The site on this NUDIX hydrolase from Pseudomonadota posed a problem of mixed chemistry. Nonpolar side chains on a helix and its neighboring loops lay among arginines and glutamates, so a binder had to cover greasy surface while leaving the charges paired or in water.

Target sequence: MTPHLILIHKQSTSGRVRFLRFPHGVVGLAPLPAGTTVREDALPTVCAHPAAALQEVSAHLGIPVTNMASEAEFQAWVDSPDGPRQVMLAAFTTIDPPFDAAAAHDCKFIAMTEARGLPATELALMRKVYEYVLG

Starting nanobody (VHH): EVQLVESGGGLVQAGGSLRLSCAASGFIDDKWWFDWYRQAPGKQRVVVASIIGRNSTDYSNSVKGRFTISRDNAKNTVYLQMNSLKPEDTAVYYCAALDLISSDARINWYWGQGTQVTVSS

This is the structural model for those sequences.
């Protein structure tokens, strides 16, 4: 099953965190199934590797995979009707978000103040990311 | 059910400060997402500040460095400290909240009634 990936950029000068938003939301590359809920615990599983998901984002946006790095210590799990799924985290390593590449492919970088309207499941996952990055 | 009541608005000279409060009438905790919105005359309502957890905050570019959102869980209250106010900050300010932990299908944003802030030049 294709693993789910959230991508962020943290501005070095301000500390501002932005999320890459696909047309459907911030969990890429495909939306989570309807009826998905976010777990507050971590499952003791291993090994969704982000490499394939990062390659897909690289191909989709035309951005070198070396401009992204996985956040391997981030752990998030959701319960979907077809079973548990892992949501992984990666960050763009560039000085600025790749704004032009995102815009050219119907994606957008959003900050916390721009997140209204996303599904509640994605807002809950964003909370977990903020706790990881800023807490 | 949570009710939100904003207070602290008023008329202030440019360069001045105000502190808005958003009192919640139900239990809230660190897992609630809080926003301050504003709506200027003839404009759409926009988010100016957000807080998740104790101290994970974000601001729109128009207020960053001048406004500070904070929370006091003991008082069930979220604050917006507004410094260096400009006439452009004139708007009705609204508090909004979302409980991200409730597994209830009724996940709804709770809204306050708004408080008017007017900044004269």
């Amino acid at each position: 099953m294709t693993p789910h990936l959230i991508l962020i950029h943290k501005q070095s000068t301000s500390g501002r965190v932005r999320f890459l938003r696909f047309p459907h939301g911030v969990v890429g590359l495909a939306p989570l199934p309807a009826g998905t809920t976010v777990r507050e615990d971590a499952l003791p599983t291993v090994c969704a590797h982000p490499a394939a998901a990062l390659q897909e984002v690289s191909a989709h946006l035309g951005i070198p995979v070396t401009n992204m790095a996985s956040e391997a210590e981030f752990q998030a799990w959701v319960d979907s009707p077809d079973g548990p799924r892992q949501v992984m985290l990666a960050a763009f390593t560039t000085i600025d978000p790749p704004f032009d590449a995102a815009a050219a492919h119907d994606c957008k970088f959003i900050a916390m103040t721009e997140a209204r309207g996303l599904p509640a499941t994605e807002l809950a996952l964003m909370r977990k990311v903020y706790e990881y990055v800023l807490g | 059910e949570v009710q939100l009541v904003e207070s602290g608005g008023g008329l202030v000279q440019a360069g001045g400060s105000l502190r808005l409060s958003c009192a919640a009438s139900g239990f809230i905790d660190d897992k609630w997402w809080f926003d301050w919105y504003r709506q200027a005359p003839g404009k759409q309502r926009v988010v100016v500040a957000s807080i998740i957890g104790r101290n994970s905050t974000d601001y729109s570019n128009s207020v960053k460095g001048r406004f500070t959102i904070s929370r006091d869980n003991a008082k069930n209250t979220v604050y917006l400290q507004m410094n260096s106010l400009k006439p452009e900050d004139t708007a009705v300010y609204y508090c909004a909240a979302l409980d991200l932990i409730s597994s209830d299908a009724r996940i709804n944003w709770y809204w306050g009634q708004g408080t008017q802030v007017t900044v004269s030049s």

Residues are numbered sequentially along each chain, not by an antibody scheme. All structures and effects on binding described here were computed, and none was measured in the laboratory.

At the start, binder Trp33, Ile52 and Leu100 covered a patch that included target Met112, Leu123, Arg127 and Tyr130, while binder Asp58 paired with target Arg16. Each round edited the best design so far, called the reference, and was judged against it.

## Round 1: Thr57Val

Thr57Val in CDR2 left computed binding about the same, and the starting design remained the reference. Both side chains only grazed target Met112. Valine replaces threonine's hydroxyl with a methyl group, so the hydroxyl apparently contributed little.

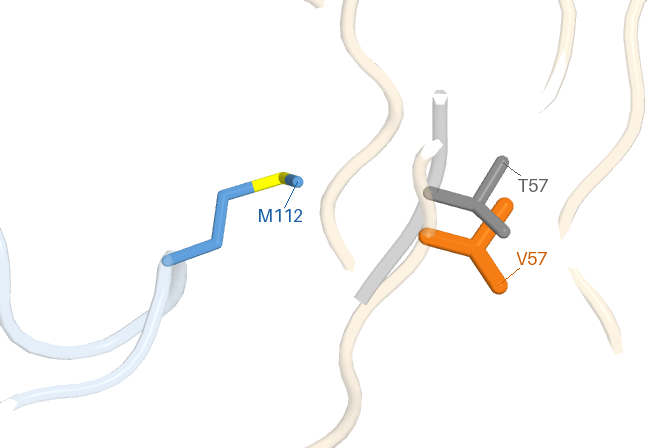
Thr57Val beside target Met112, with the old side chain in gray, the new one in orange and the target in blue. Only one of the repeated predictions is pictured each time, with dashes for its possible hydrogen bonds; the text follows the consensus of the predictions, so the two can differ.

## Round 2: Ile52Leu and Asp58Glu

Together, Ile52Leu and Asp58Glu in CDR2 were expected to reduce affinity and were dropped. Ile52 had rested against target Met112, Arg127 and Tyr130. Asp58, besides its salt bridge, had hydrogen-bonded to the backbone of target Met112 and Thr113. The variant could not be placed reliably. Both edits preserved chemical class, suggesting that shape mattered at one position or both.

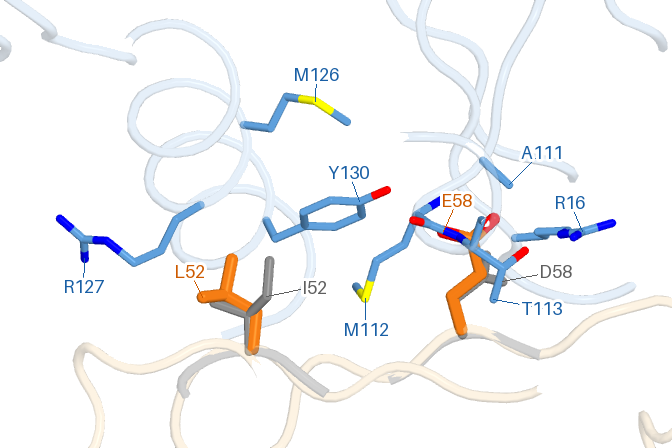
Ile52Leu and Asp58Glu laid onto the reference pose, near target Arg16, Met112, Thr113 and Tyr130.

## Round 3: Thr57Leu and Tyr59His

The CDR2 pair Thr57Leu and Tyr59His was inferior by the score and was not kept. Thr57 had skimmed target Met112, and Tyr59 target Arg16 and Thr113. These marginal contacts did not explain the loss, and the variant's placement was uncertain.

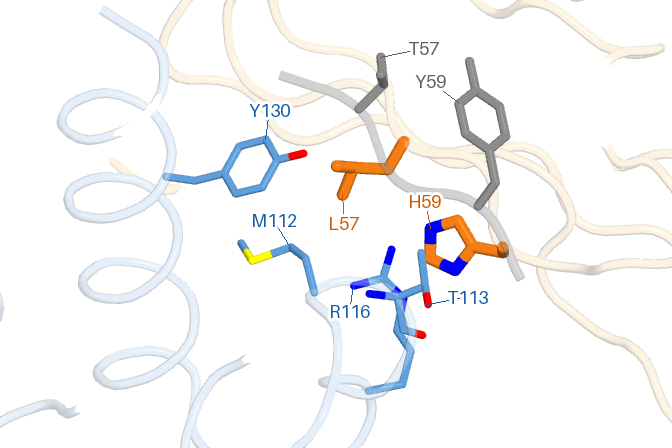
Thr57Leu and Tyr59His with target Met112, Thr113, Arg116 and Tyr130.

## Round 4: Tyr59Arg and Leu98Asp

Computed binding went down with Tyr59Arg in CDR2 and Leu98Asp in CDR3, so the reference stood. Tyr59 had lain near target Arg16, and Leu98 near target Leu123. No dependable pose emerged. Repulsion between arginines and a carboxylate in nonpolar surroundings were both plausible causes.

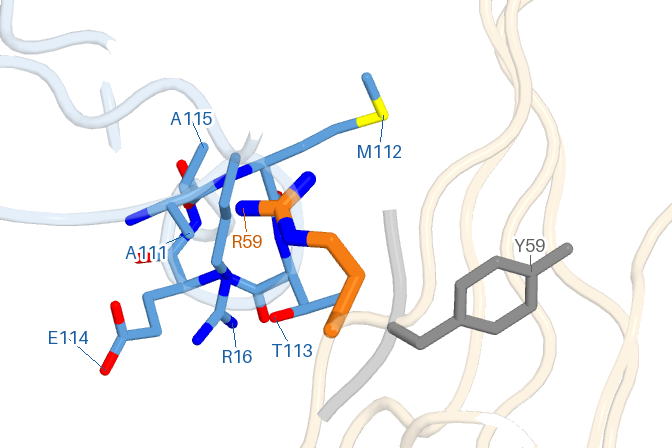
Tyr59Arg laid onto the reference pose, near target Arg16, Met112 and Thr113.

## Round 5: Trp33Phe and Ile51Glu

Trp33Phe in CDR1 with Ile51Glu in CDR2 lowered predicted affinity and was set aside. Trp33 had covered target Met112, Ala115, Leu123 and Met126, whereas Ile51 hardly reached Met112. The new contacts were unresolved, and either the smaller ring or the added charge could have been responsible.

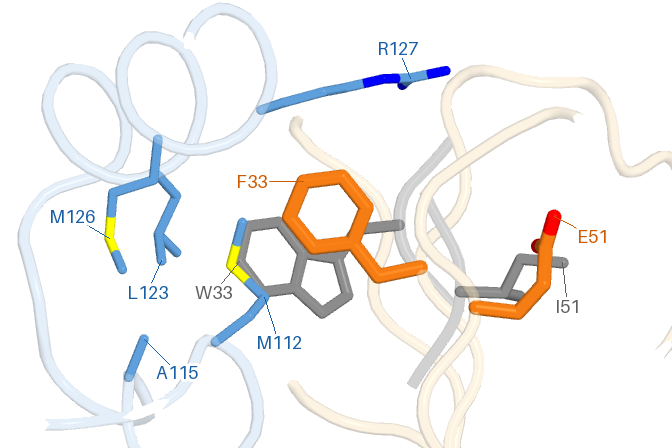
Trp33Phe and Ile51Glu with target Met112, Ala115, Leu123 and Met126.

## Round 6: Thr57Met

Thr57Met made no appreciable difference to the score and was not adopted. Threonine's faint contact with target Met112 gave way to no consistent contact, suggesting that the longer side chain found nothing to grip.

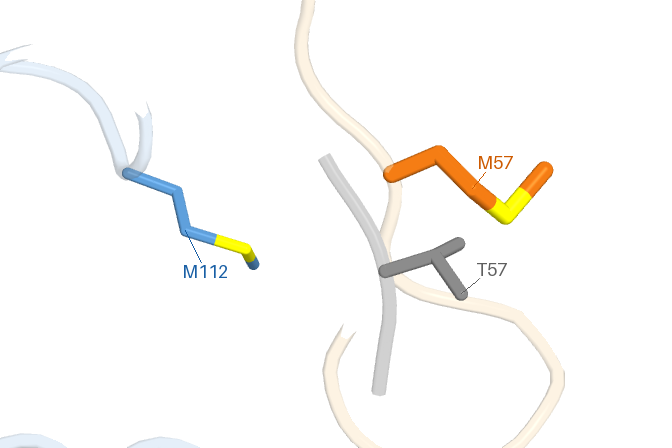
Thr57Met beside target Met112.

## Round 7: Tyr59His

Tyr59His alone was expected to enhance affinity, and it entered the reference. Histidine, like tyrosine, only brushed target Arg16 and Thr113, so the contacts did not explain the gain. The result did implicate Thr57Leu in the loss of round 3, at least in that combination.

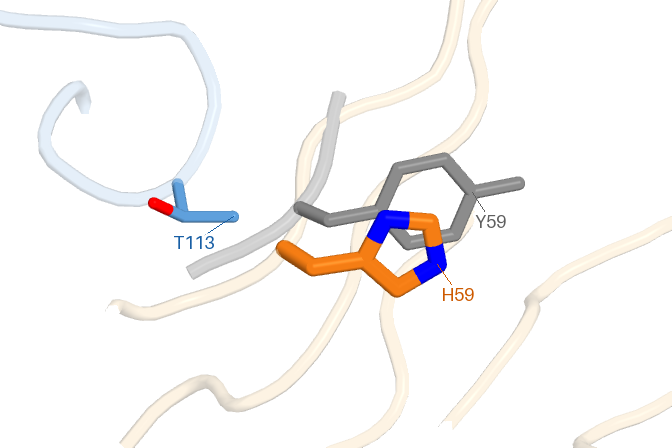
Tyr59His beside target Thr113.

## Round 8: Leu98Gly

With Leu98Gly, computed binding fell sharply, and leucine was retained. It had made only glancing contact with target Leu123, yet the variant had no trustworthy pose. Since both variants lacking this leucine lost ground, its nonpolar bulk may have supported the conformation of CDR3.

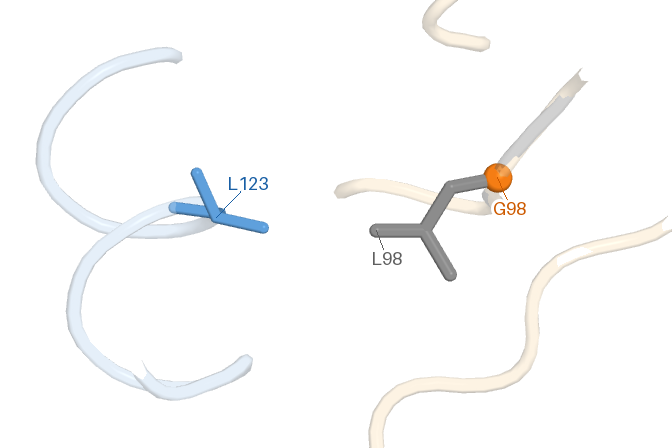
Leu98Gly laid onto the reference pose, beside target Leu123.

## Round 9: Trp33Glu and Ile52Trp

Trp33Glu with Ile52Trp was far inferior by the score and was discarded. The original residues had shared target Met112, with Trp33 extending to Leu123 and Ile52 to Tyr130. The variant could not be positioned with confidence. Trading an aromatic surface for a charge, crowding position 52, or both could have spoiled this packing.

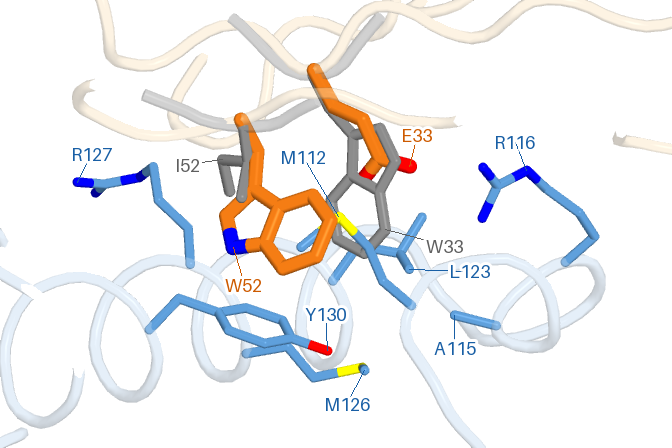
Trp33Glu and Ile52Trp laid onto the reference pose, near target Met112, Leu123, Arg127 and Tyr130.

## Round 10: Ser56Glu

Ser56Glu in CDR2 was expected to reduce affinity greatly and was rejected. Serine had sat at the edge of target Met112, Tyr130 and Leu134. Glutamate's position was uncertain, but these largely nonpolar neighbors would probably offer a carboxylate little compensation for lost water.

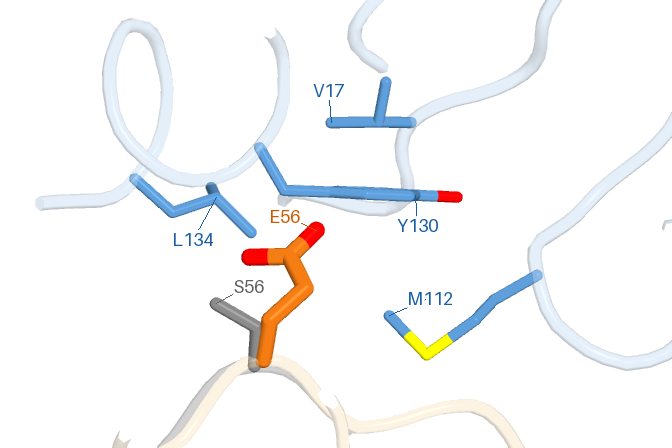
Ser56Glu laid onto the reference pose, near target Met112, Tyr130 and Leu134.

## Round 11: Asp58Glu

On its own, Asp58Glu sent computed binding far down, so aspartate stayed. Asp58 had joined a salt bridge to target Arg16 with hydrogen bonds to Met112 and Thr113, and the variant gave no reliable complex. Hydrogen bonds demand precise distances and angles, and one extra methylene probably displaced the carboxylate from this network.

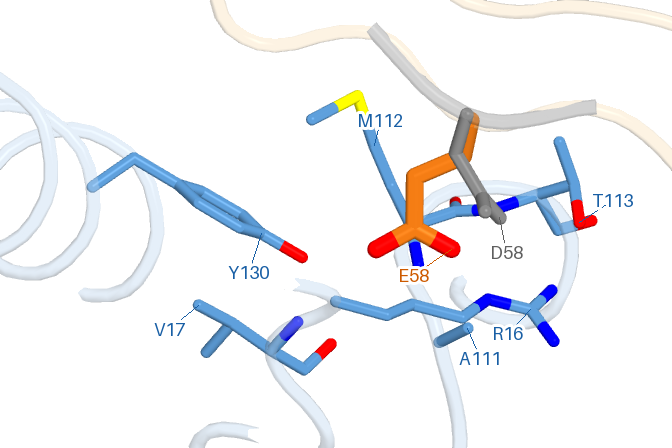
Asp58Glu laid onto the reference pose, near target Arg16, Met112 and Thr113.

## Round 12: Ser56Ile

Ser56Ile was far superior by the score and joined His59 in the reference. Where serine had scarcely reached the target, isoleucine packed against its Tyr130, Glu131 and Leu134. Binder Asn61 also gained a hydrogen bond to target Arg16. A branched hydrocarbon probably buried this helical surface well, and the nearby Glu131 offered another reason why glutamate had fared badly.

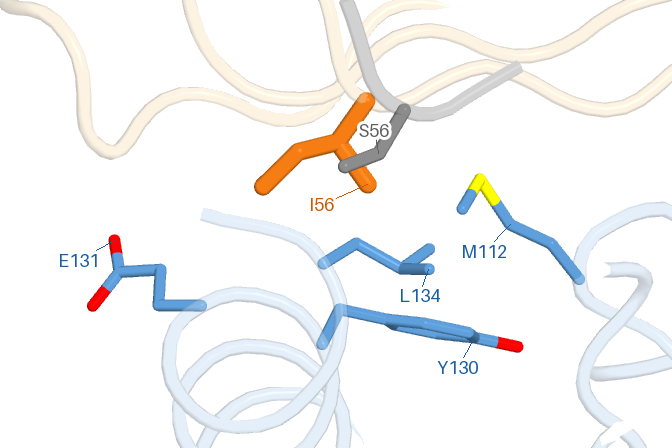
Ser56Ile with target Met112, Tyr130, Glu131 and Leu134.

## Round 13: Trp33Tyr

Predicted affinity dropped steeply with Trp33Tyr, leaving the reference unchanged. Tryptophan had spanned target Met112, Ala115, Arg116, Leu123 and Met126, while tyrosine yielded no convincing pose. Aromatic character alone seemed insufficient, and the broad, two-ring indole probably filled this surface better.

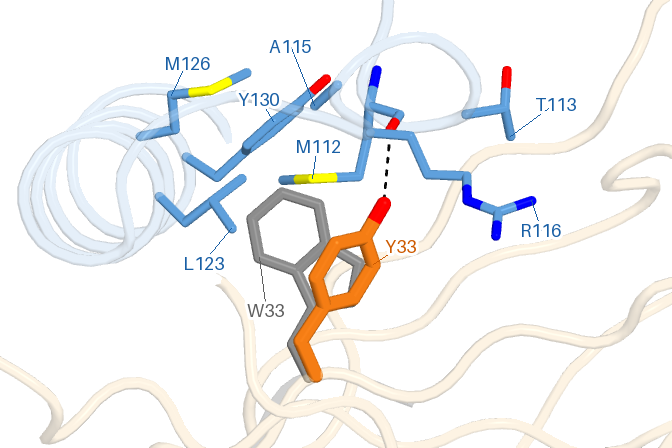
Trp33Tyr with target Met112, Ala115, Arg116, Leu123 and Met126.

## Round 14: Ser102Pro and Asp104Glu

Ser102Pro and Asp104Glu in CDR3 raised computed binding greatly, and both were carried forward. Neither original residue had held a steady target contact. Pro102 now nestled against target Val38, Glu40 and Ala124 and made a backbone-to-backbone hydrogen bond with Val38, while Glu104 just reached target Thr37. Elsewhere, binder Lys31 exchanged a like-charge approach to target Arg127 for a backbone hydrogen bond, and binder Trp33 lost its packing against target Ala115 and Met126.

Proline restricts the backbone and may have held the loop in a suitable shape. Neither edit was tested alone, however, so the gain belonged to the pair.

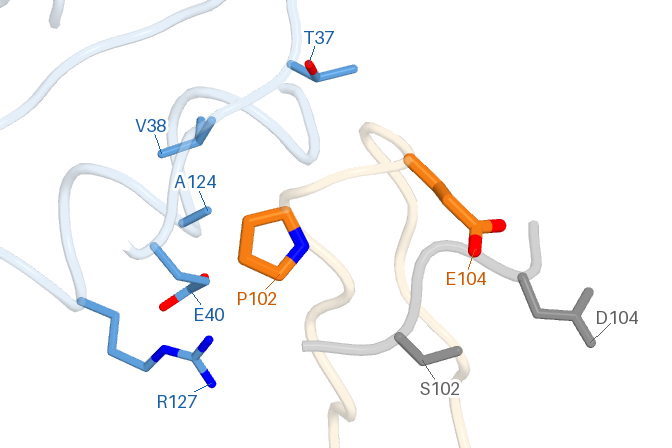
Ser102Pro and Asp104Glu, with the old binder laid onto the new pose, near target Thr37, Val38, Glu40 and Ala124.

## Round 15: Ile52Phe

Ile52Phe was inferior by the score and was not retained. Phenylalanine kept contact with target Arg127 and Tyr130 but exchanged Met112 for Glu131. Giving up a nonpolar partner for a charged one was probably a poor trade.

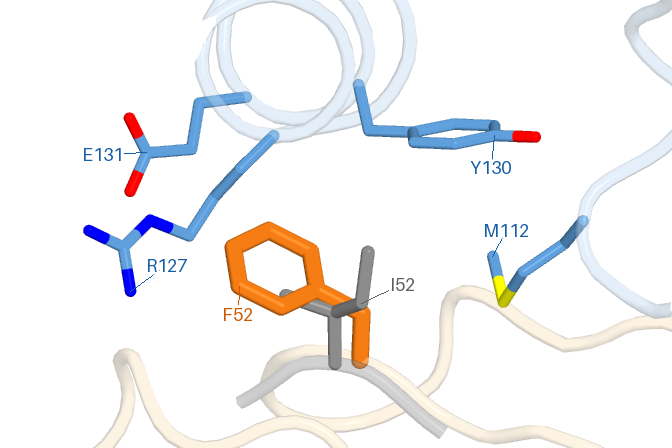
Ile52Phe with target Met112, Arg127, Tyr130 and Glu131.

## Round 16: Ala105Gly

Ala105Gly in CDR3 was expected to reduce affinity, and alanine remained. It had lightly touched target Thr36, Thr37, Ala120 and Thr121, of which glycine kept only Thr37 and Ala120. Binder Asp58 lost a hydrogen bond to target Thr113, although binder Trp33 and Trp109 gained packing against target Ala115 and Arg116, respectively. The lost contacts and a looser loop may have outweighed those gains.

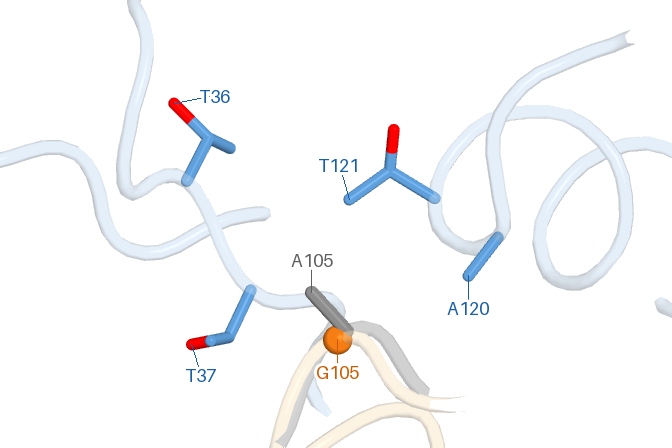
Ala105Gly with target Thr36, Thr37, Ala120 and Thr121.

## The final design

The best design came from round 14. It carried Ser56Ile, Tyr59His, Ser102Pro and Asp104Glu, had a confidently predicted interface, and was far superior to the start by the score.

Final sequence: EVQLVESGGGLVQAGGSLRLSCAASGFIDDKWWFDWYRQAPGKQRVVVASIIGRNITDHSNSVKGRFTISRDNAKNTVYLQMNSLKPEDTAVYYCAALDLIPSEARINWYWGQGTQVTVSS

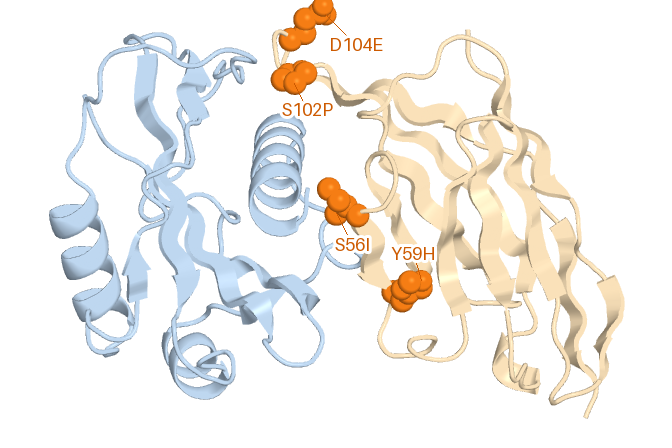
The final complex, with the target in pale blue, the binder in pale orange and the side chains that differ from the start as orange spheres.

The predictions favored closely fitted nonpolar side chains along the target helix: tryptophan at binder position 33 and isoleucine at 52 and 56. Beside them, they favored the short carboxylate of Asp58 against target Arg16, Met112 and Thr113, with histidine at binder position 59. In CDR3 they preferred Leu98, Ala105 and the Pro102 and Glu104 pair, which extended the interface to target Val38. Binder Leu100 and Ile107 added packing, and binder Asp35 formed a salt bridge with target Arg116, although these positions were never varied.

The predictions argued against a smaller ring at binder position 33, an aromatic at 52, a negative charge at 56, a longer acid at 58, and glycine at 98 or 105. Position 57 tolerated valine or methionine without benefit, whereas at 33 and 58 even conservative edits carried a large predicted cost.